The target is a DUF4872 domain-containing protein from the marine bacterium Marinomonas primoryensis, and the chain used here may be only one domain of it. DUF stands for "domain of unknown function". The binder is a minibinder of 82 residues. What follows reports predicted changes in binding; neither the structures nor the outcomes are measured.

Target sequence: MGSPSQVPPNSIAIFRNMYRDFLKEAYELTKLAPISDAYEQFVEIAELWTDVASLLDRAGKHNDECLVNKASDILVELSSKEYLAMKTLEKIA
Starting binder sequence: GKLSKDELEEILKEAVKDDKAEDEAVKEISEKMPFETEEDLELFLSVLGELFFKGEISGELRSKIFEKIVNNNFEKIKKLFQ

Modelled complex:
């Protein structure tokens, strides 16, 4: 079974910019205050964004709009995890 | 022309009022946002994320609007992945 990381360049570029921003913040915070919980939260968030990008790529390649619904379900999970990650960052600041 | 960040924020803030306002926001974004470039999709997702982080839209609303916009513009958006 193919890896989610095998996404075409255009789809990777779109979600990579969002992913890069979260990763850059996580690296900056880890450098200043190496809190393993915040780092793990950002790693997991980045993996879920990669899953969203993979689902959209598969939806387009297979013309399968049901995969868009699965991507939106992941966004619900992302919203919860991103909220908790922001609360963790507020404790460090 | 194309929607600015501020115009997108205004449209999406109206979407929280009720289901009719949500549908009107989706229609307006679909009509005014061409989704011809990666920057168009990135801007849309970025504004949704900012409003969520500010607490101005729920995670459920973010998800519903994402799905509706992608489905309404599916042919254009799938070209961005090619």
């Amino acid at each position: 079974m193919g890896s989610p990381s095998q996404v075409p360049p255009n789809s990777i570029a779109i979600f990579r910019n969002m992913y890069r921003d979260f990763l850059k913040e996580a690296y900056e915070l880890t450098k200043l205050a190496p809190i393993s919980d915040a780092y793990e939260q950002f790693v997991e968030i980045a993996e879920l964004w990669t899953d969203v990008a993979s689902l959209l790529d598969r939806a387009g390649k297979h013309n399968d709009e049901c995969l868009v619904n699965k991507a939106s379900d992941i966004l619900v999970e992302l919203s919860s995890k991103e909220y908790l990650a922001m609360k963790t960052l507020e404790k460090i600041a | 022309g194309k929607l600015s960040k501020d115009e997108l924020e205004e449209i999406l803030k109206e979407a929280v009022k009720d289901d009719k306002a949500e549908d009107e926001a989706v229609k307006e974004i679909s009509e005014k946002m061409p989704f011809e470039t990666e920057e168009d999709l990135e801007l849309f997702l970025s504004v949704l994320g900012e409003l969520f982080f500010k607490g101005e839209i729920s995670g459920e609303l973010r998800s519903k609007i994402f799905e509706k916009i992608v489905n309404n513009n599916f042919e254009k958006i799938k070209k961005l992945f090619q």

The site on the target is mostly helical. Nonpolar side chains such as F15, W49, V52, L56, V68, L75 and M86 give it a greasy character, with small residues (A53, G60, A71, S72, S79) between them. Charge is scattered around these: D57, E65 and E82 are acidic, R16 and K61 basic. Short loops contribute S11, I12, N63 and D64. The starting binder has no confidently modelled pose on this site. Each mutant below is compared with the best design so far, which at first is the starting binder.

The first mutant carries L45F, in helix 3 of the binder. With this substitution, the binder likely ranks alongside the best design so far, so L45 stays. Leucine and phenylalanine are both nonpolar, and phenylalanine is the larger and aromatic. Neither version has a pose firm enough to show what residue 45 touches, so the contacts cannot explain the result.

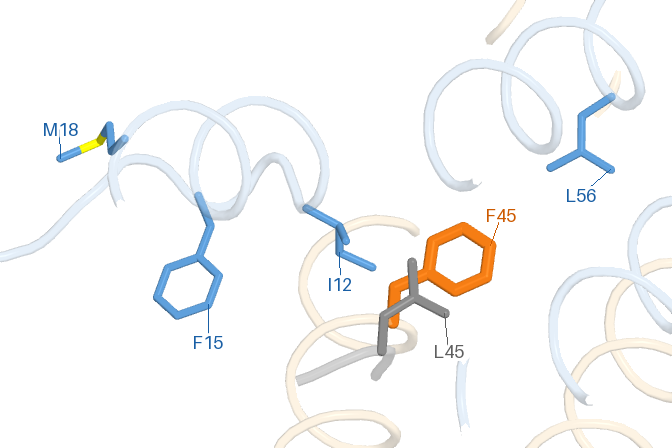
Close-up of L45F, with the old side chain gray, the new one orange and the target's residues, including I12, F15 and L56, blue. In every panel, a dashed line is a polar contact in that particular model; only those that persist from model to model count as bonds in the text.

The next substitution, F53M, is also in helix 3. Checked in silico, it looks like a binder upgrade, and M53 is carried forward. F53 has no reliable pose to compare with, but the mutant does: M53 lies against the target's E82 and M86. A flexible, nonpolar methionine plausibly suits M86 and the carbon part of E82's side chain.

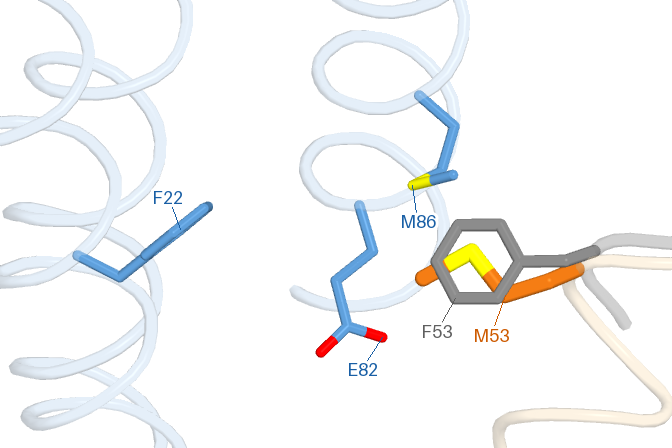
Close-up of F53M beside the target's F22, E82 and M86.

L41I comes next, again in helix 3. With I41 in place, the binder is predicted to outbind the best design so far by a wide margin, and the substitution is kept. L41 has no lasting contact with the target, whereas I41 packs against I12. The two side chains are equal in size but branch differently, and the isoleucine shape may fit I12 better. Elsewhere, the binder's L45 gains V52, F52 gains E82 and M53 gains F42. In exchange, S63 loses its contact and hydrogen bond with S72, and E67 its hydrogen bond to N69.

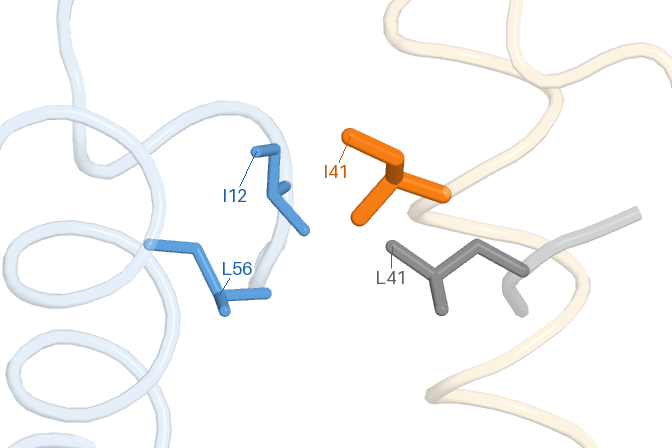
Close-up of L41I beside the target's I12 and L56.

A double mutant, L45F/F66I, changes helix 3 and helix 4 together. With both substitutions, the binder likely ranks far below the best design so far, which is retained. Beforehand, L45 packs on I12, W49 and V52, while F66 sits among V52, L56, A71, S72 and L75. Afterwards the modelled pose is no longer confident. Both changes alter the size and shape of nonpolar side chains in a greasy area, which may upset the packing, but the pair does not show which one matters more.

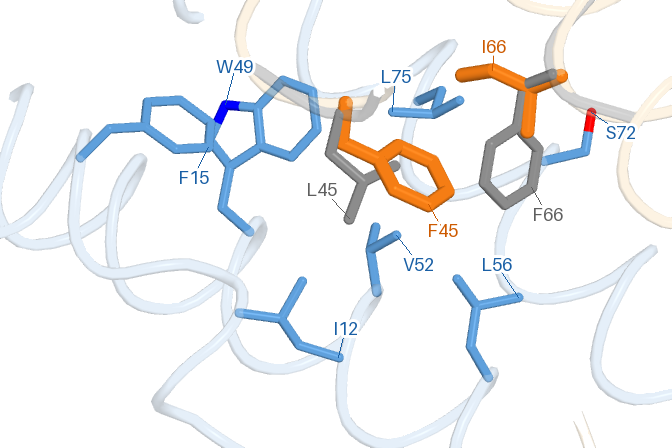
Close-up of L45F/F66I, laid onto the earlier design's pose, with the target's I12, W49, V52, L56 and L75 among the residues drawn.

F52K puts a positive charge in helix 3. In silico, it looks like a severe binder downgrade, and F52 stays. F52 packs on S79 and E82; K52 keeps S79 but loses E82, despite the opposite charges. The binder's F74 also loses G60. The likeliest reason is that lysine does not replace the broad nonpolar surface of the ring.

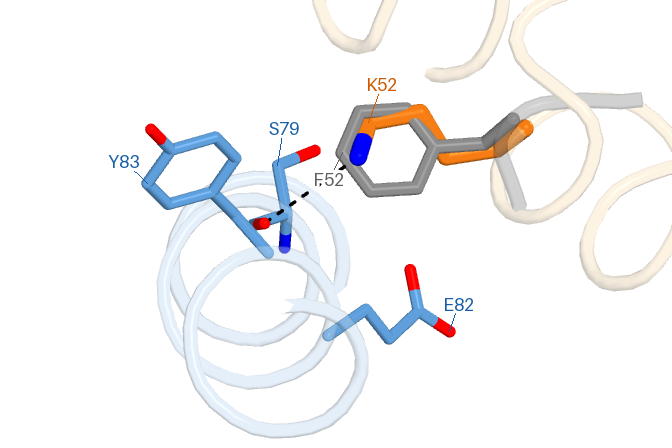
Close-up of F52K beside the target's S79, E82 and Y83.

E67D, in helix 4, keeps the negative charge but shortens the side chain. With D67 in place, the binder is predicted to underperform the best design so far by a wide margin, and E67 remains. E67 packs on S72, while the mutant has no dependable pose. The shorter acid may not reach S72 as well, though that alone hardly accounts for so large a drop.

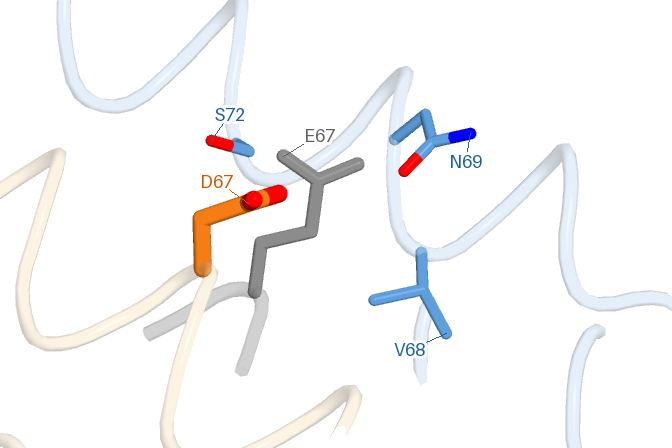
Close-up of E67D beside the target's V68, N69 and S72.

F66R exchanges an aromatic side chain in helix 4 for a long, charged one. With it, the binder likely ranks far below the best design so far, and F66 is kept. F66 nestles among V52, L56, A71, S72 and L75, a largely nonpolar setting. The mutant loses the confident pose, presumably because arginine's charge is costly to bury there.

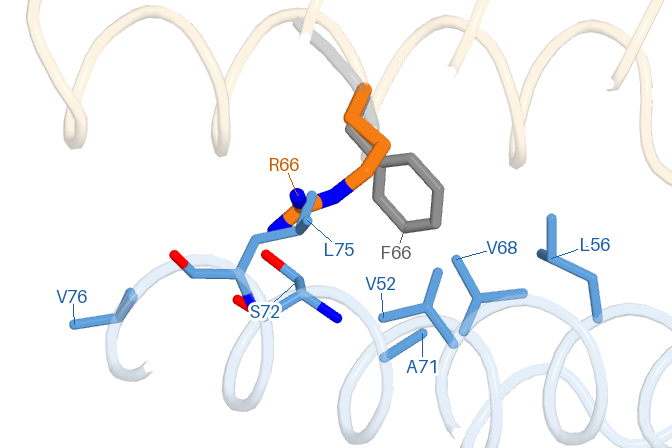
Close-up of F66R, laid onto the earlier design's pose, with the target's V52, L56, A71, S72 and L75 among the residues drawn.

V70A/I77H changes two helix 4 positions at once. Checked in silico, the pair looks like a marked binder downgrade, so V70 and I77 stay. V70 packs on L56 and V68, while I77 makes only marginal contact with L56 and G60. Neither replacement has a trustworthy pose. Alanine offers less nonpolar surface and histidine is more polar, so either could weaken the packing; their effects are not separated.

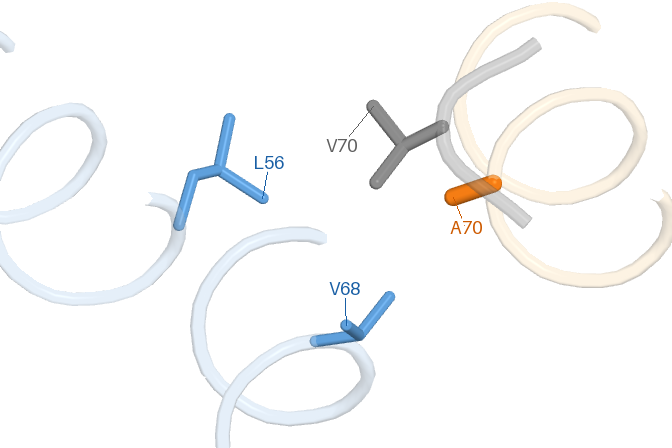
Close-up of V70A, from the V70A/I77H mutant, beside the target's L56 and V68.

S46V replaces a small polar residue in helix 3 with a nonpolar one. With V46 in place, the binder is predicted to match the best design so far, and S46 is left as it is. S46 rests against F15; V46 gives that up for a faint contact with I12. The binder's E38 also comes near D57, a pairing of like charges. The extra nonpolar surface seems to find little to pack against.

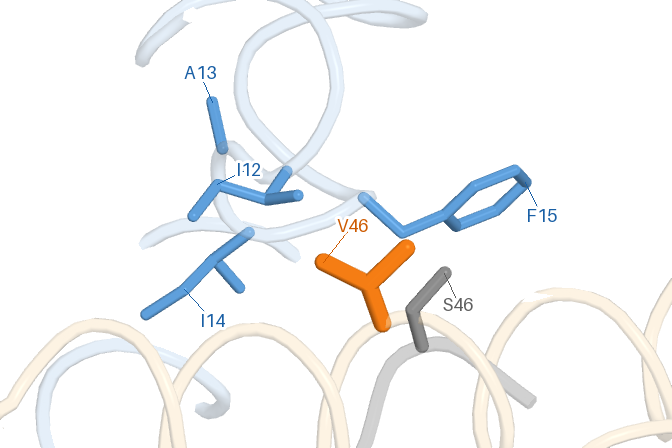
Close-up of S46V beside the target's I12, A13, I14 and F15.

L43M/F52Y combines two helix 3 substitutions. With both, the binder likely ranks above the best design so far, and both are carried forward. Residue 43 has no lasting target contact as leucine or as methionine. At residue 52, the packing on S79 and E82 persists, and the tyrosine side chain adds a hydrogen bond to the backbone of S79. E67 gains a hydrogen bond to S72, while F74 loses G60. Tyrosine's hydroxyl, added to a retained ring, is a plausible source of the gain, but L43M is not tested apart from it.

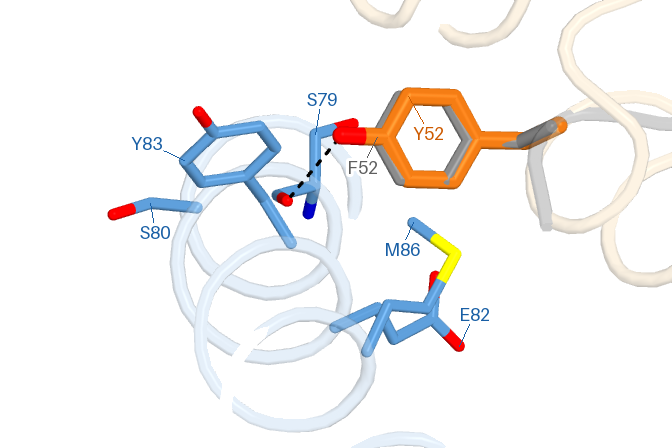
Close-up of F52Y, from the L43M/F52Y mutant, with the target's S79, E82 and M86 among the residues drawn.

E67F returns to helix 4, replacing the acid with a bulky aromatic ring. In silico, it looks like a steep binder downgrade, and E67 stays. E67 packs on S72 and hydrogen-bonds to it. With F67 the confident pose disappears, perhaps because the ring is too bulky for this spot.

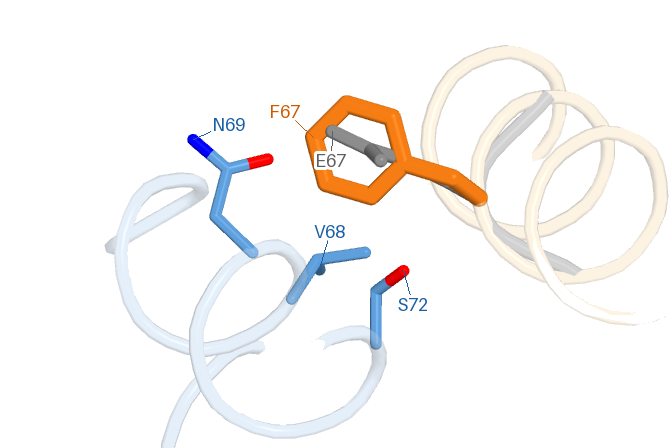
Close-up of E67F, laid onto the earlier design's pose, beside the target's V68, N69 and S72.

I41A trims the helix 3 isoleucine to a methyl group. With A41 in place, the binder is predicted to underperform the best design so far, and I41 is kept. I41 packs on I12; A41 loses that and just grazes L56. I77 gains L56, but L45 loses W49, F66 loses L56 and K78 loses G60. Alanine is probably too small to fill the space beside I12.

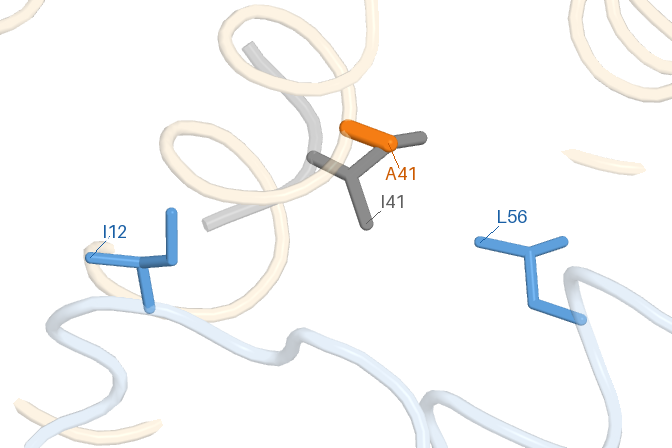
Close-up of I41A beside the target's I12 and L56.

E42D/E67G shortens an acid in helix 3 and removes a side chain in helix 4. With this pair, the binder likely ranks far below the best design so far, which is unchanged. E42 packs on I12, and E67 both packs on and hydrogen-bonds to S72. The mutant has no confident pose. Glycine cannot make E67's side-chain contacts, which may contribute, but the share due to E42D is unknown.

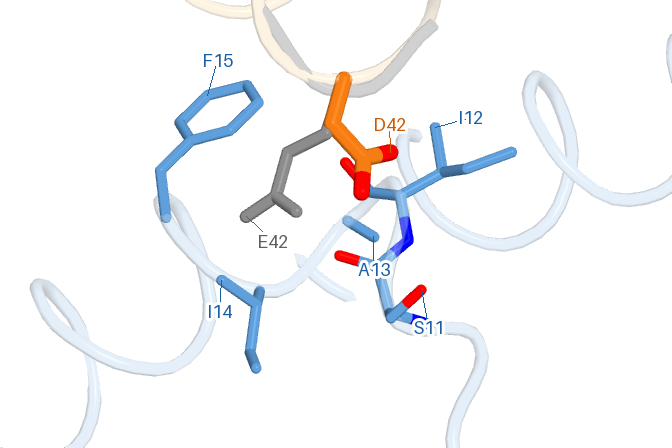
Close-up of E42D, from the E42D/E67G mutant, laid onto the earlier design's pose, with the target's S11, I12 and F15 among the residues drawn.

F66M keeps residue 66 nonpolar but removes its ring. Checked in silico, it looks like a heavy binder downgrade, and F66 stays. The phenylalanine packs on V52, L56, A71, S72 and L75, whereas the methionine mutant has no reliable pose. A flexible chain may not fill this pocket as a flat, rigid ring does.

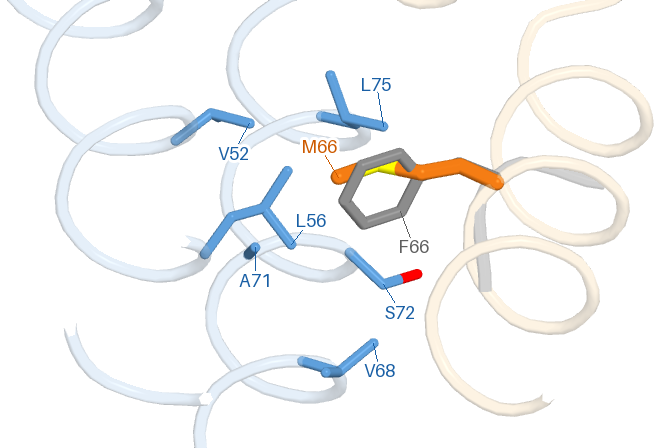
Close-up of F66M, laid onto the earlier design's pose, with the target's V52, L56, A71, S72 and L75 among the residues drawn.

L45H places a polar ring in helix 3. With H45 in place, the binder is predicted to fall well short of the best design so far, and L45 remains. L45 packs on I12, W49 and V52, all nonpolar. The mutant's pose is not confident, and histidine's polarity is a likely reason.

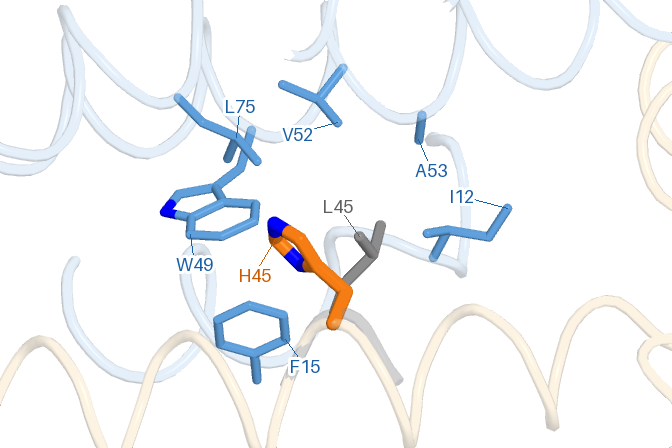
Close-up of L45H, laid onto the earlier design's pose, with the target's I12, W49 and V52 among the residues drawn.

F74M swaps another helix 4 ring for methionine. With it, the binder likely ranks far below the best design so far, and F74 is retained. F74 packs on A59, N63, E65 and V68; M74 leaves no confident pose. The loss of the broad aromatic surface may be what hurts.

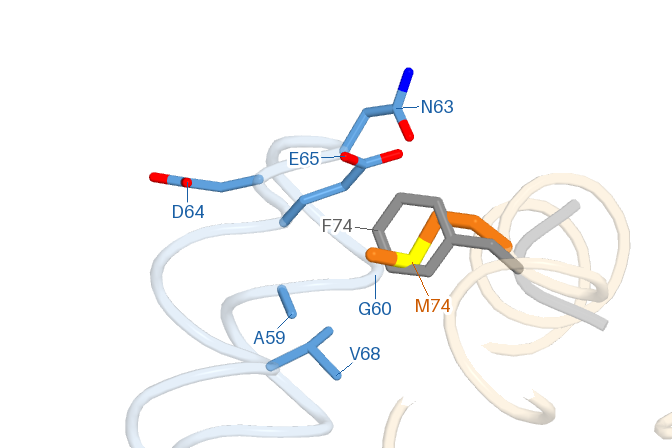
Close-up of F74M, with the target's A59, N63, E65 and V68 among the residues drawn.

E67L gives helix 4 a nonpolar side chain of middling size. In silico, it looks like a wash, and E67 is kept. The hydrogen bond to S72 goes, but L67 still packs on S72 and adds V68 and N69, while E42 gains S11. The added nonpolar contact may offset the lost polar one.

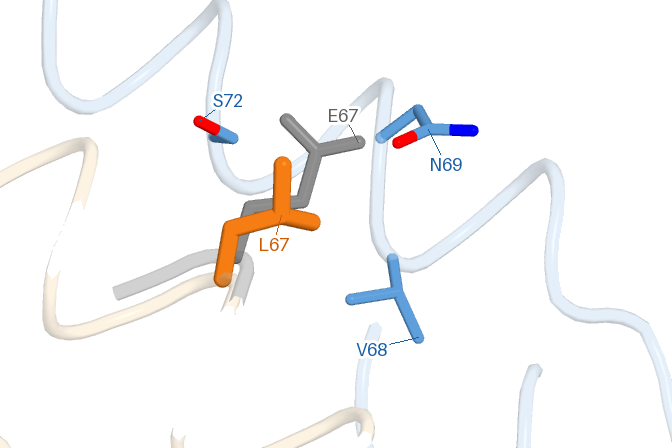
Close-up of E67L beside the target's V68, N69 and S72.

The overall best is therefore the starting binder with L41I/L43M/F52Y/F53M, predicted to bind far better than the start and with a confidently modelled interface.

Final binder sequence: GKLSKDELEEILKEAVKDDKAEDEAVKEISEKMPFETEEDIEMFLSVLGELYMKGEISGELRSKIFEKIVNNNFEKIKKLFQ

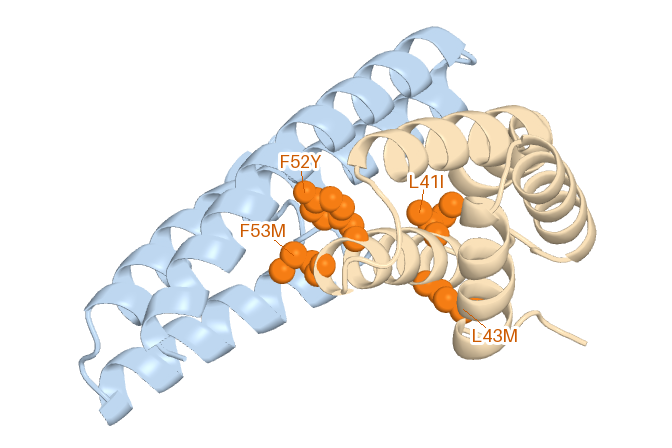
The whole final complex, with the target pale blue, the binder pale orange and the side chains that differ from the start shown as orange spheres.

Taken together, the predictions favor a binder that lays two helices over the target's greasy surface. In helix 4, F66 sits among V52, L56, A71, S72 and L75 and should stay aromatic: arginine and methionine each fare far worse, as does isoleucine when paired with L45F. F74, against A59, N63, E65 and V68, also does far better as phenylalanine than as methionine. V70 adds nonpolar contact with L56 and V68, though its only test is a joint one.

In helix 3, residue 45 wants a nonpolar side chain facing I12, W49 and V52. Leucine serves well and histidine does not; phenylalanine remains unsettled, since it is neutral in the starting binder and later tested only alongside F66I. Residue 41 favors isoleucine against I12, over both leucine and alanine. Residue 52 wants an aromatic ring near S79 and E82 rather than lysine, and tyrosine looks promising, with the credit shared with L43M. M53 suits the area around F42, E82 and M86.

Residue 67 depends more on size than on charge: glutamate and leucine rank alike beside S72, while aspartate and phenylalanine fare much worse. S46 tolerates valine without benefit. R62 appears well placed, with a salt bridge to E82 and hydrogen bonds to S79 and the backbone of L75, but it is never varied. The closeness of E38 to D57 is a possible weakness, also untested. The main things to avoid are charge or polarity in the greasy pockets, the loss of the helix 4 rings, and side chains too short to reach their partners.